Design review of an antibody Fv against a predicted transcriptional regulator

The starting design is an antibody Fv that sits across a helix near the N-terminus of its target, a predicted transcriptional regulator from Eubacteriales, and reaches the C-terminal segment.

Target sequence: MRVDRIYLIAKMAEKDMTLKRLCSITGVSRATLSAVRNGKKCSEDTGRKIAAALGVDVAEIVEMGE

Starting design: VH: QVQLVQSGAEVKKPGSSVKVSCKASGGSIKKFLISWVRQAPGQGLEWMGWIFPKVGETNYAQKFQGRVIITADESSNTAYMELNSLKSEDTAVYYCAKLPFFGPDPNRKPSEEDIDIWGQGTMVTVSS VL: DIVLTQTPLSLPVSLGDQASISCRSSQSLPGKYRKYRRHWYLQKPGQSPKLLIYKLSNRASGVPDRFSGSGSGTDFTLKISRVEAEDLGVYFCSQTLGFSLYTFGAGTKLELK

Co-folded model of the target and the binder:
């Protein structure tokens, strides 16, 4: 899946969520989360973990057409 | 509660430029996208673009690409919209806004973070 | 590229009437949740626009339950069950594309007969 990086960065900013804190909550590596924020694809499991950490359904963060 | 206060009305000649300011209070402009939307007299709303100051990115509507420059100054907590090569059809009220940035989930209810916020608008008149 | 076509452009009413405003999107792109990127704004006389309905059918905070939104395919509709004086103004449909583009309809002026 591909996460909309602008939505992800904006929601992290609104929730004062640092990349470090997101890593801690999701258990996903910093390298993987940084790549997702730069528009790289991730597994569906990674996408669901990110969405859960932001308090939204994964459908909220998926790039259009996914 | 964030508020957006814009600069005053301007009268411009064709071929000139205008730069409208949008000062935020009650919160940092780094936390959200700031959109610019214009409304010609008696007409509808037209989205021009946004800036996301946290990452320094802009996105412009195709119609305005090459004529609009949207910037932000974090030290003054102010966003700016500059429109170049003005024509009479650019006569409009220009709004800065935090527009809702929702994903597609039908079950997500709005929170205070999802409240739209609009500046009061800035009338720009282009006449010879 | 997205065009939103509103009908009617002017809607004269009497207080207490039911009102219906339609919006048609020029794009019919696939997507399970694409329709929930559709919103409505109200601009009352002399005011800035303000969100009224978000994600097709959800009322923004403070919006009375006489407002409802629905839609299918490329079409979506705003209904007011009983128009009150405070409902007068211009209604705009809106759609977002990929979180990064916003499109507005031309507006529908709800006004007294």
């Amino acid at each position: 899946m591909r996460v909309d990086r602008i939505y992800l960065i904006a929601k992290m900013a609104e929730k004062d969520m640092t990349l470090k804190r997101l890593c801690s909550i999701t258990g996903v590596s910093r390298a993987t989360l940084s790549a997702v924020r730069n528009g790289k694809k991730c597994s569906e499991d990674t996408g669901r973990k990110i969405a859960a950490a932001l308090g939204v359904d994964v459908a909220e963060i998926v790039e259009m057409g996914e | 509660q964030v508020q957006l206060v814009q600069s005053g009305a301007e009268v411009k000649k064709p071929g000139s430029s205008v730069k409208v300011s949008c000062k935020a209070s009650g919160g940092s402009i780094k936390k959200f996208l700031i959109s610019w939307v214009r409304q010609a007299p008696g007409q509808g709303l037209e989205w021009m673009g946004w800036i996301f100051p946290k990452v320094g990115e802009t996105n412009y509507a195709q119609k305005f690409q090459g004529r609009v420059i949207i910037t932000a100054d974090e030290s003054s907590n102010t966003a700016y919209m500059e429109l170049n090569s003005l024509k009479s059809e650019d006569t409009a009220v220009y709004y800065c806004a935090k527009l809702p940035f929702f994903g597609p989930d039908p079950n997500r209810k709005p929170s205070e973070e999802d409240i739209d916020i609009w500046g009061q608008g800035t009338m720009v008149t282009v006449s010879s | 590229d997205i065009v939103l076509t509103q009908t009617p452009l002017s809607l004269p009413v009497s207080l207490g009437d039911q009102a219906s405003i339609s919006c048609r999107s020029s794009q019919s792109l696939p997507g399970k949740y694409r329709k929930y990127r559709r919103h409505w704004y109200l601009q009352k006389p002399g005011q800035s626009p303000k969100l009224l309905i978000y994600k097709l059918s959800n009322r923004a905070s403070g919006v009375p339950d006489r407002f409802s939104g629905s839609g299918s395919g490329t079409d979506f509709t705003l209904k007011i069950s009983r128009v009150e004086a405070e409902d007068l103004g211009v209604y705009f449909c809106s759609q977002t594309l990929g979180f990064s583009l916003y499109t507005f309809g031309a507006g529908t002026k709800l006004e007294l007969k």

Numbering is sequential along each chain. Heavy-chain Leu33, Phe52, Val55 and Phe101 cover a hydrophobic patch formed by target Ile6, Tyr7, Ile9 and Ala10. Heavy-chain Lys31 and Glu57 flank it with salt bridges to target Asp16 and Arg5, while the light chain meets target Asp4, Tyr7, Ala59, Glu60 and Met64. All structures and binding outcomes here come from computation, and none has been measured.

Round 1. Heavy-chain Lys54 to Leu and Ser111 to Gly rank higher and become the baseline. The lysine lies against target Ile9 and Ala13, which the leucine only grazes, and position 111 has no lasting contact. The benefit may be indirect: the pose shifts, heavy-chain Phe102 settles on target Tyr7 and Ala10, and heavy-chain Asp105 pairs with target Lys15.

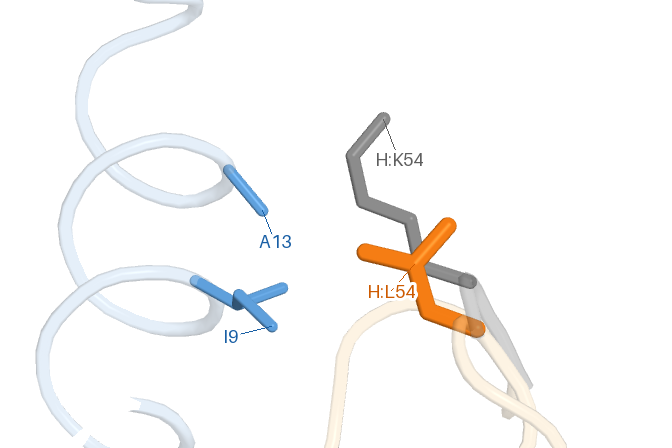
Heavy-chain Lys54 to Leu beside target Ile9 and Ala13, with the old side chain gray, the new orange and the target blue. Only one of the repeated predictions is pictured each time, with dashes for its possible hydrogen bonds; a bond that most other predictions lack is treated as absent in the text.

Round 2. Heavy-chain Phe52 to Met and Gly103 to Tyr are predicted to weaken binding greatly. The Phe52 ring covers target Ile6, Ile9 and Ala10, and the glycine skims target Glu60. The variant cannot be placed reliably, so lost packing or crowding is only a guess.

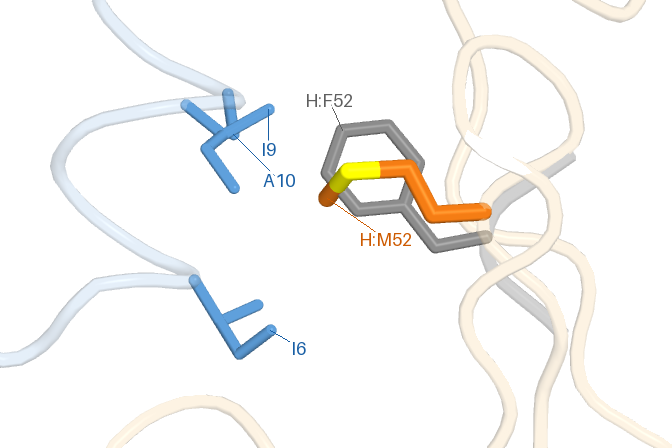
Heavy-chain Phe52 to Met, with target Ile6, Ile9 and Ala10.

Round 3. Light-chain Tyr36 to Asp and Ser100 to Lys increase predicted affinity and are carried forward. Position 36 gives up contacts with target Asp57, Ala59 and Glu60, while the previously unengaged position 100 forms a salt bridge with target Glu63. Light-chain Lys32 also gains target Glu44 and Glu66, suggesting that positive charge suits this acidic region.

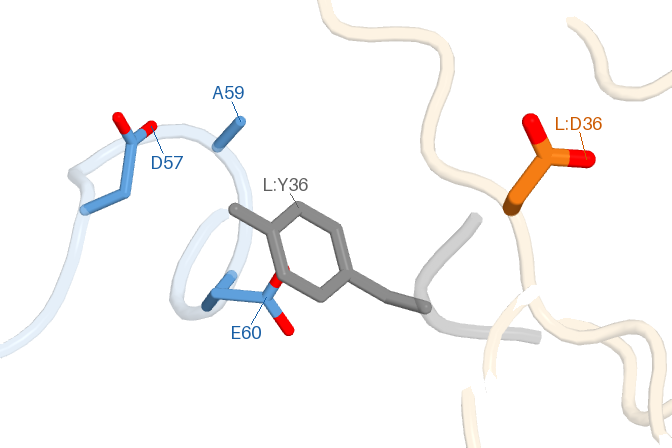
Light-chain Tyr36 to Asp, with target Asp57, Ala59 and Glu60.

Round 4. Heavy-chain Arg108 to Glu and light-chain Lys32 to Glu rank far below the baseline. The original residues form salt bridges with target Glu14 and Glu44, respectively. Reversing both charges plausibly creates repulsion, though there is no dependable pose to confirm it.

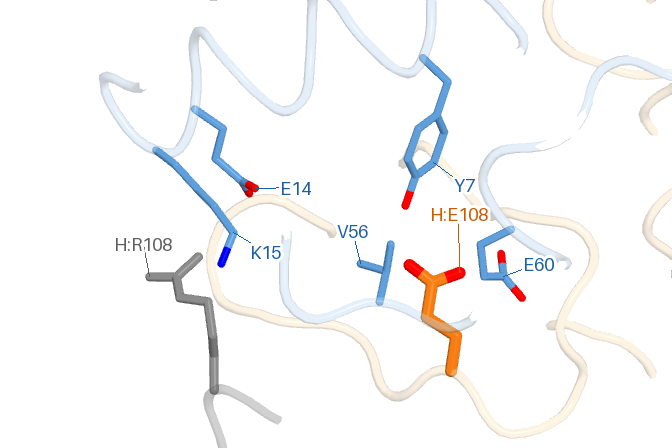
Heavy-chain Arg108 to Glu, overlaid on the baseline pose near target Glu14, Lys15 and Glu60.

Round 5. Heavy-chain Val55 to Ile, Phe102 to Leu and Asp114 to Ala, with light-chain Lys35 to Glu, come out behind in the prediction. Position 102 loses target Tyr7, Ala10, Lys11 and Glu14, and position 35 loses target Ala59 and Glu60. These are the likelier causes, since position 55 still touches target Ile9 and position 114 stays unengaged.

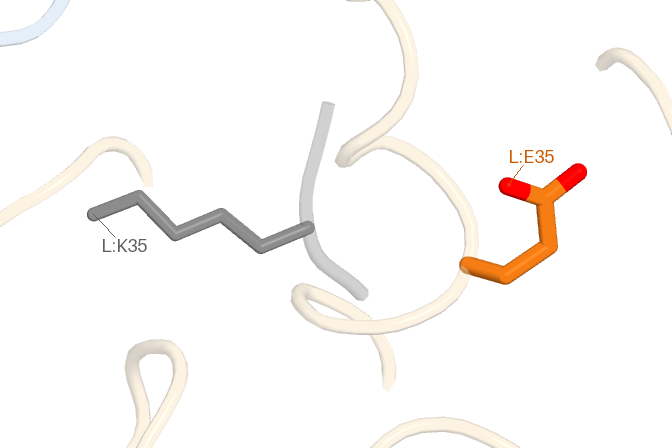
Light-chain Lys35 to Glu, with the baseline overlaid on the new pose and no target residue close enough to draw.

Round 6. With heavy-chain Phe52 to Val and light-chain Lys35 to Arg, the design is predicted to bind much worse. Arginine preserves the contacts with target Ala59 and Glu60, but valine scarcely reaches target Ile6 and Ile9 and loses Ala10. Heavy-chain Leu33 and Phe101 also leave target Ile6, so uncovering the hydrophobic patch is the probable cost.

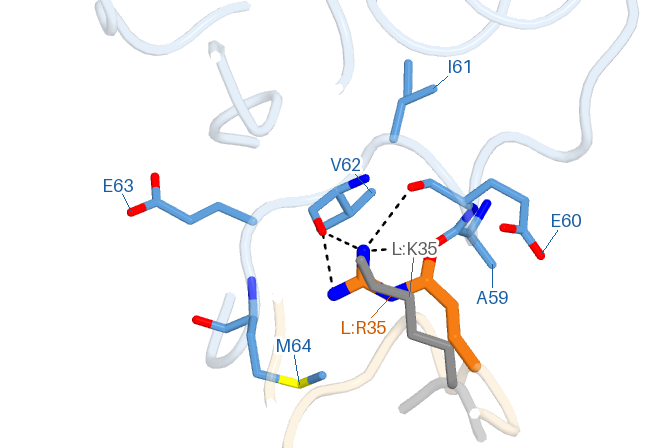
Light-chain Lys35 to Arg, with target Ala59 through Met64.

Round 7. Heavy-chain Lys31 to Asn and light-chain Gly31 to Tyr sharply decrease predicted affinity. Neutral asparagine loses the salt bridge to target Asp16, and tyrosine loses glycine's faint contact with the target's tail. Light-chain Lys32 also parts from target Glu44, so either edit could be responsible.

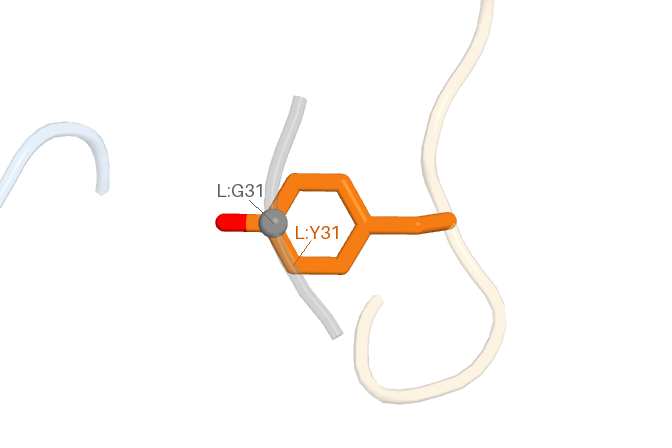
Light-chain Gly31 to Tyr, with the baseline overlaid on the new pose and no target residue within drawing range.

Round 8. Heavy-chain Phe102 to Ala, Asp105 to Trp and Asn107 to Tyr, with light-chain Gly31 to His, rank lower. Alanine only brushes target Tyr7, tryptophan forfeits salt bridges to target Lys11 and Lys15, and histidine finds no partner. Tyrosine's closer contact with target Gly55 apparently cannot compensate.

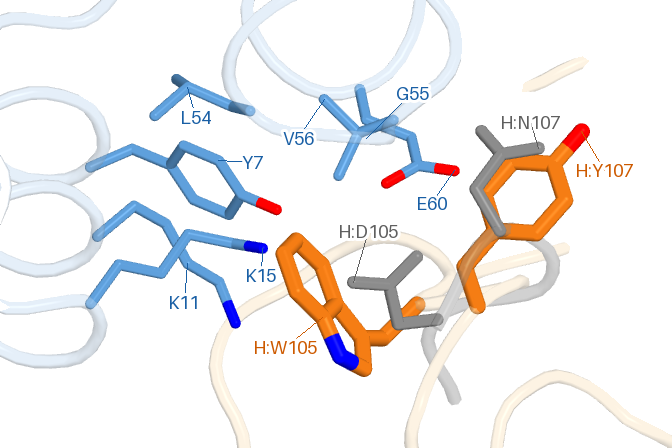
Heavy-chain Asp105 to Trp and Asn107 to Tyr, with target Lys11, Lys15 and Gly55.

Round 9. Heavy-chain Phe102 to Met and light-chain Lys32 to His are predicted to weaken binding. Of the ring's partners, methionine keeps only target Tyr7. Histidine loses the salt bridge to target Glu44 and the backbone hydrogen bond with Glu66, so both sites may contribute.

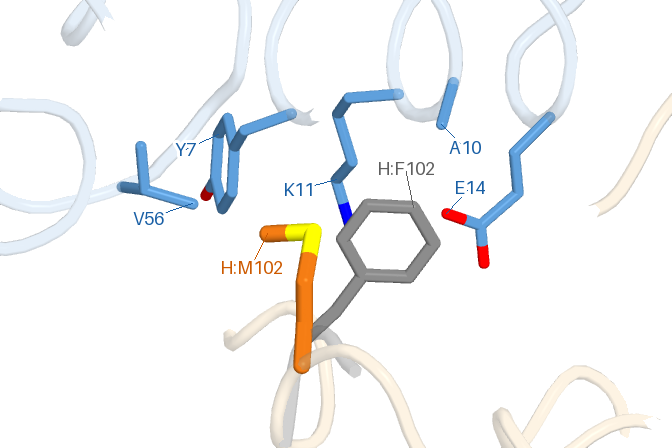
Heavy-chain Phe102 to Met, with target Tyr7, Ala10, Lys11 and Glu14.

Round 10. Heavy-chain Val55 to Ile and Asp114 to Ala rank about level with the baseline and are not kept. Both valine and isoleucine rest on target Ile9, and position 114 remains unengaged. This points to the other two edits as the source of round 5's decline.

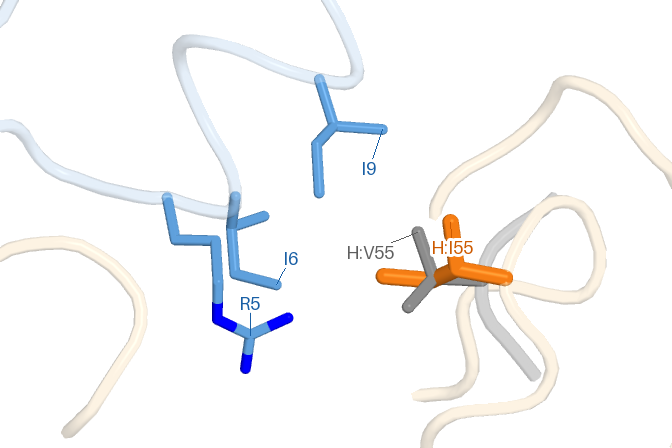
Heavy-chain Val55 to Ile, with target Arg5, Ile6 and Ile9.

Round 11. Heavy-chain Leu33 to Ala and Phe102 to Pro, with light-chain Leu97 to Ile and Gly98 to His, come out far behind in the prediction. Alanine loses target Ile6, proline retains only Tyr7, and isoleucine leaves Met64, although histidine now lies against it. Reduced hydrophobic packing at several sites is a reasonable explanation.

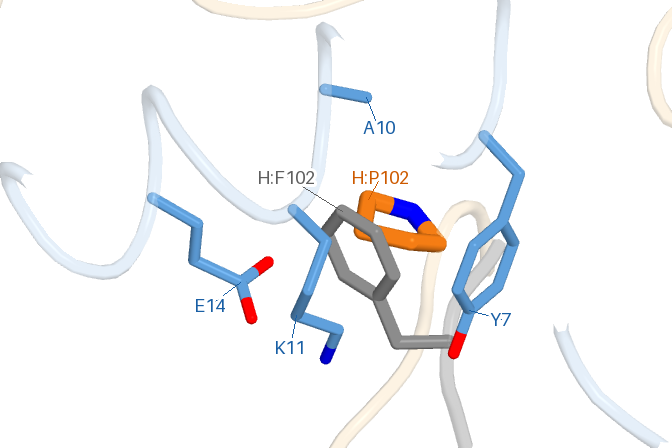
Heavy-chain Phe102 to Pro, with target Tyr7, Ala10, Lys11 and Glu14.

Round 12. Heavy-chain Asn107 to Tyr and light-chain Tyr33 to Ser decrease predicted affinity. The new tyrosine meets target Gly55, but serine loses packing against target Met1, Val62 and Glu66 and hydrogen bonds to Glu44 and Glu66. Light-chain Lys32 loses its partners too, suggesting that Tyr33 steadies this loop.

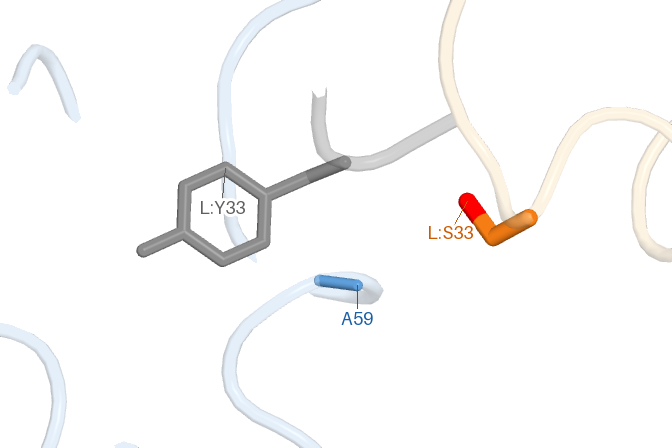
Light-chain Tyr33 to Ser near target Ala59, with the baseline overlaid on the new pose.

Round 13. Heavy-chain Phe101 to Leu and light-chain Lys32 to Thr rank lower. Leucine keeps target Tyr7 and trades Ile6 and Ala10 for Lys11, while threonine loses target Glu44 and Glu66. The pose shifts and heavy-chain Phe102 loses packing, leaving the two edits' effects entangled.

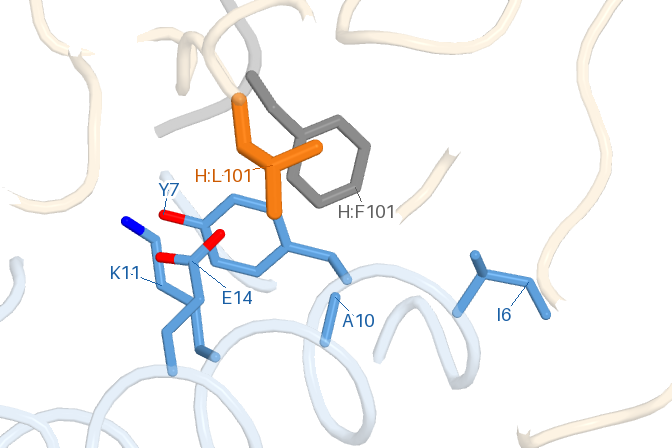
Heavy-chain Phe101 to Leu, with target Ile6, Tyr7, Ala10 and Lys11.

Round 14. Heavy-chain Val55 to Ile, Phe101 to Leu, Gly103 to Pro and Glu113 to Ile are predicted to strengthen binding and form the new baseline. Position 55 stays on target Ile9, position 101 exchanges target Ile6 for Lys11, and position 113 remains free. Where glycine has no lasting contact, proline nestles against target Val56 and Glu60 and makes a backbone hydrogen bond to Lys11. Its rigid ring may organize the loop, offsetting heavy-chain Phe102's lost packing against target Tyr7 and Ala10, but no variant isolates it.

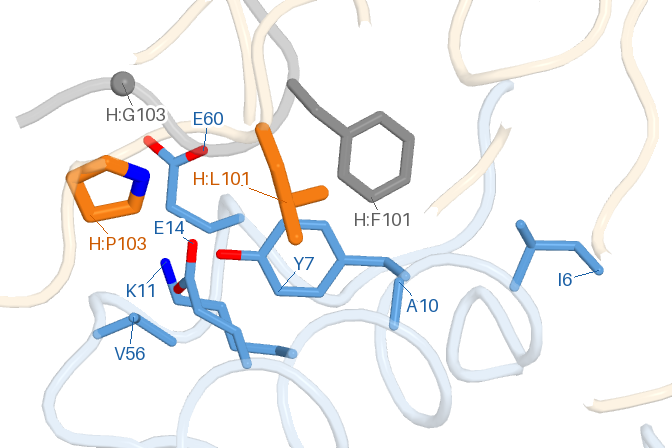
Heavy-chain Phe101 to Leu and Gly103 to Pro, with target Tyr7, Lys11, Val56 and Glu60.

Round 15. With heavy-chain Trp50 to Phe and light-chain Tyr33 to Gly, the design is predicted to bind worse. Either aromatic at position 50 contacts target Ile6, whereas glycine gives up target Val58 and Val62. The missing tyrosine ring seems the likelier cause.

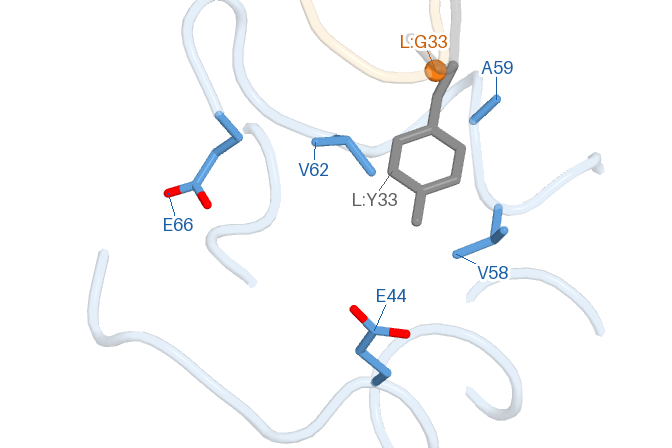
Light-chain Tyr33 to Gly, with target Val58, Ala59 and Val62.

Round 16. Heavy-chain Ile55 to Leu and Pro104 to Trp rank far lower. Leucine keeps target Ile9, and tryptophan replaces a glancing contact with target Lys11 by engaging Asp57 and Glu60. However, heavy-chain Pro103 loses its hold on target Lys11 and Glu60, and heavy-chain Asp105 loses target Lys15, suggesting that the bulky residue rearranges the loop.

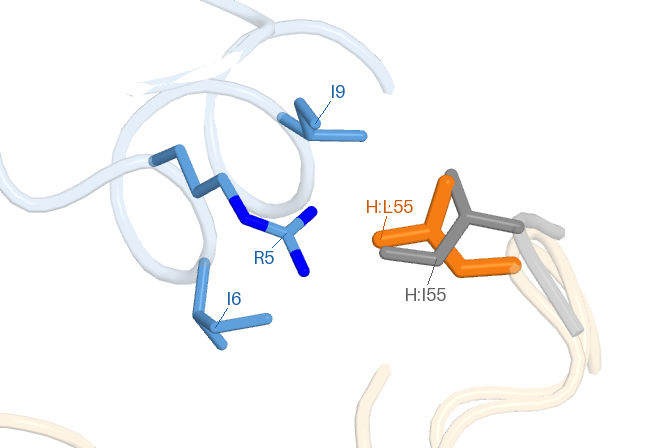
Heavy-chain Ile55 to Leu, with target Arg5, Ile6 and Ile9.

The best design is that of round 14, which also carries the edits of rounds 1 and 3. It ranks far above the start and has a confidently predicted interface.

Final design: VH: QVQLVQSGAEVKKPGSSVKVSCKASGGSIKKFLISWVRQAPGQGLEWMGWIFPLIGETNYAQKFQGRVIITADESSNTAYMELNSLKSEDTAVYYCAKLPLFPPDPNRKPGEIDIDIWGQGTMVTVSS VL: DIVLTQTPLSLPVSLGDQASISCRSSQSLPGKYRKDRRHWYLQKPGQSPKLLIYKLSNRASGVPDRFSGSGSGTDFTLKISRVEAEDLGVYFCSQTLGFKLYTFGAGTKLELK

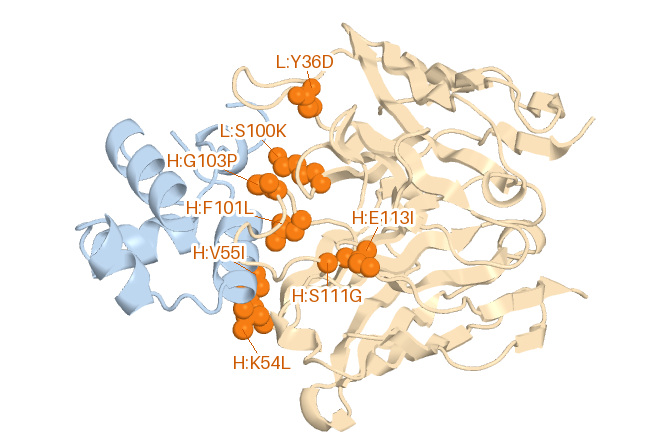
The final complex, with the target pale blue, the binder pale orange and side chains that differ from the start as orange spheres.

The predictions favor hydrophobic cover over target Ile6, Tyr7, Ile9 and Ala10, supplied by heavy-chain Leu33, Trp50, Phe52 and Leu101, valine or isoleucine at heavy-chain 55, and light-chain Phe99. Heavy-chain Pro103 and light-chain Tyr33 and Leu97 extend this packing along the target's C-terminal segment. Around it they favor complementary charges: heavy-chain Lys31, Glu57 and Asp105 facing target Asp16, Arg5 and Lys15, and light-chain Arg34 and Lys55 facing target Glu60.

They disfavor shrinking heavy-chain Phe52 or light-chain Tyr33, removing the charge of heavy-chain Lys31 or Asp105, and adding bulk at heavy-chain 104. Every variant replacing heavy-chain Phe102 or light-chain Lys32 also ranks lower, although their side-chain contacts recede in the final pose. Because all edits come in combinations, each single-position preference remains an inference.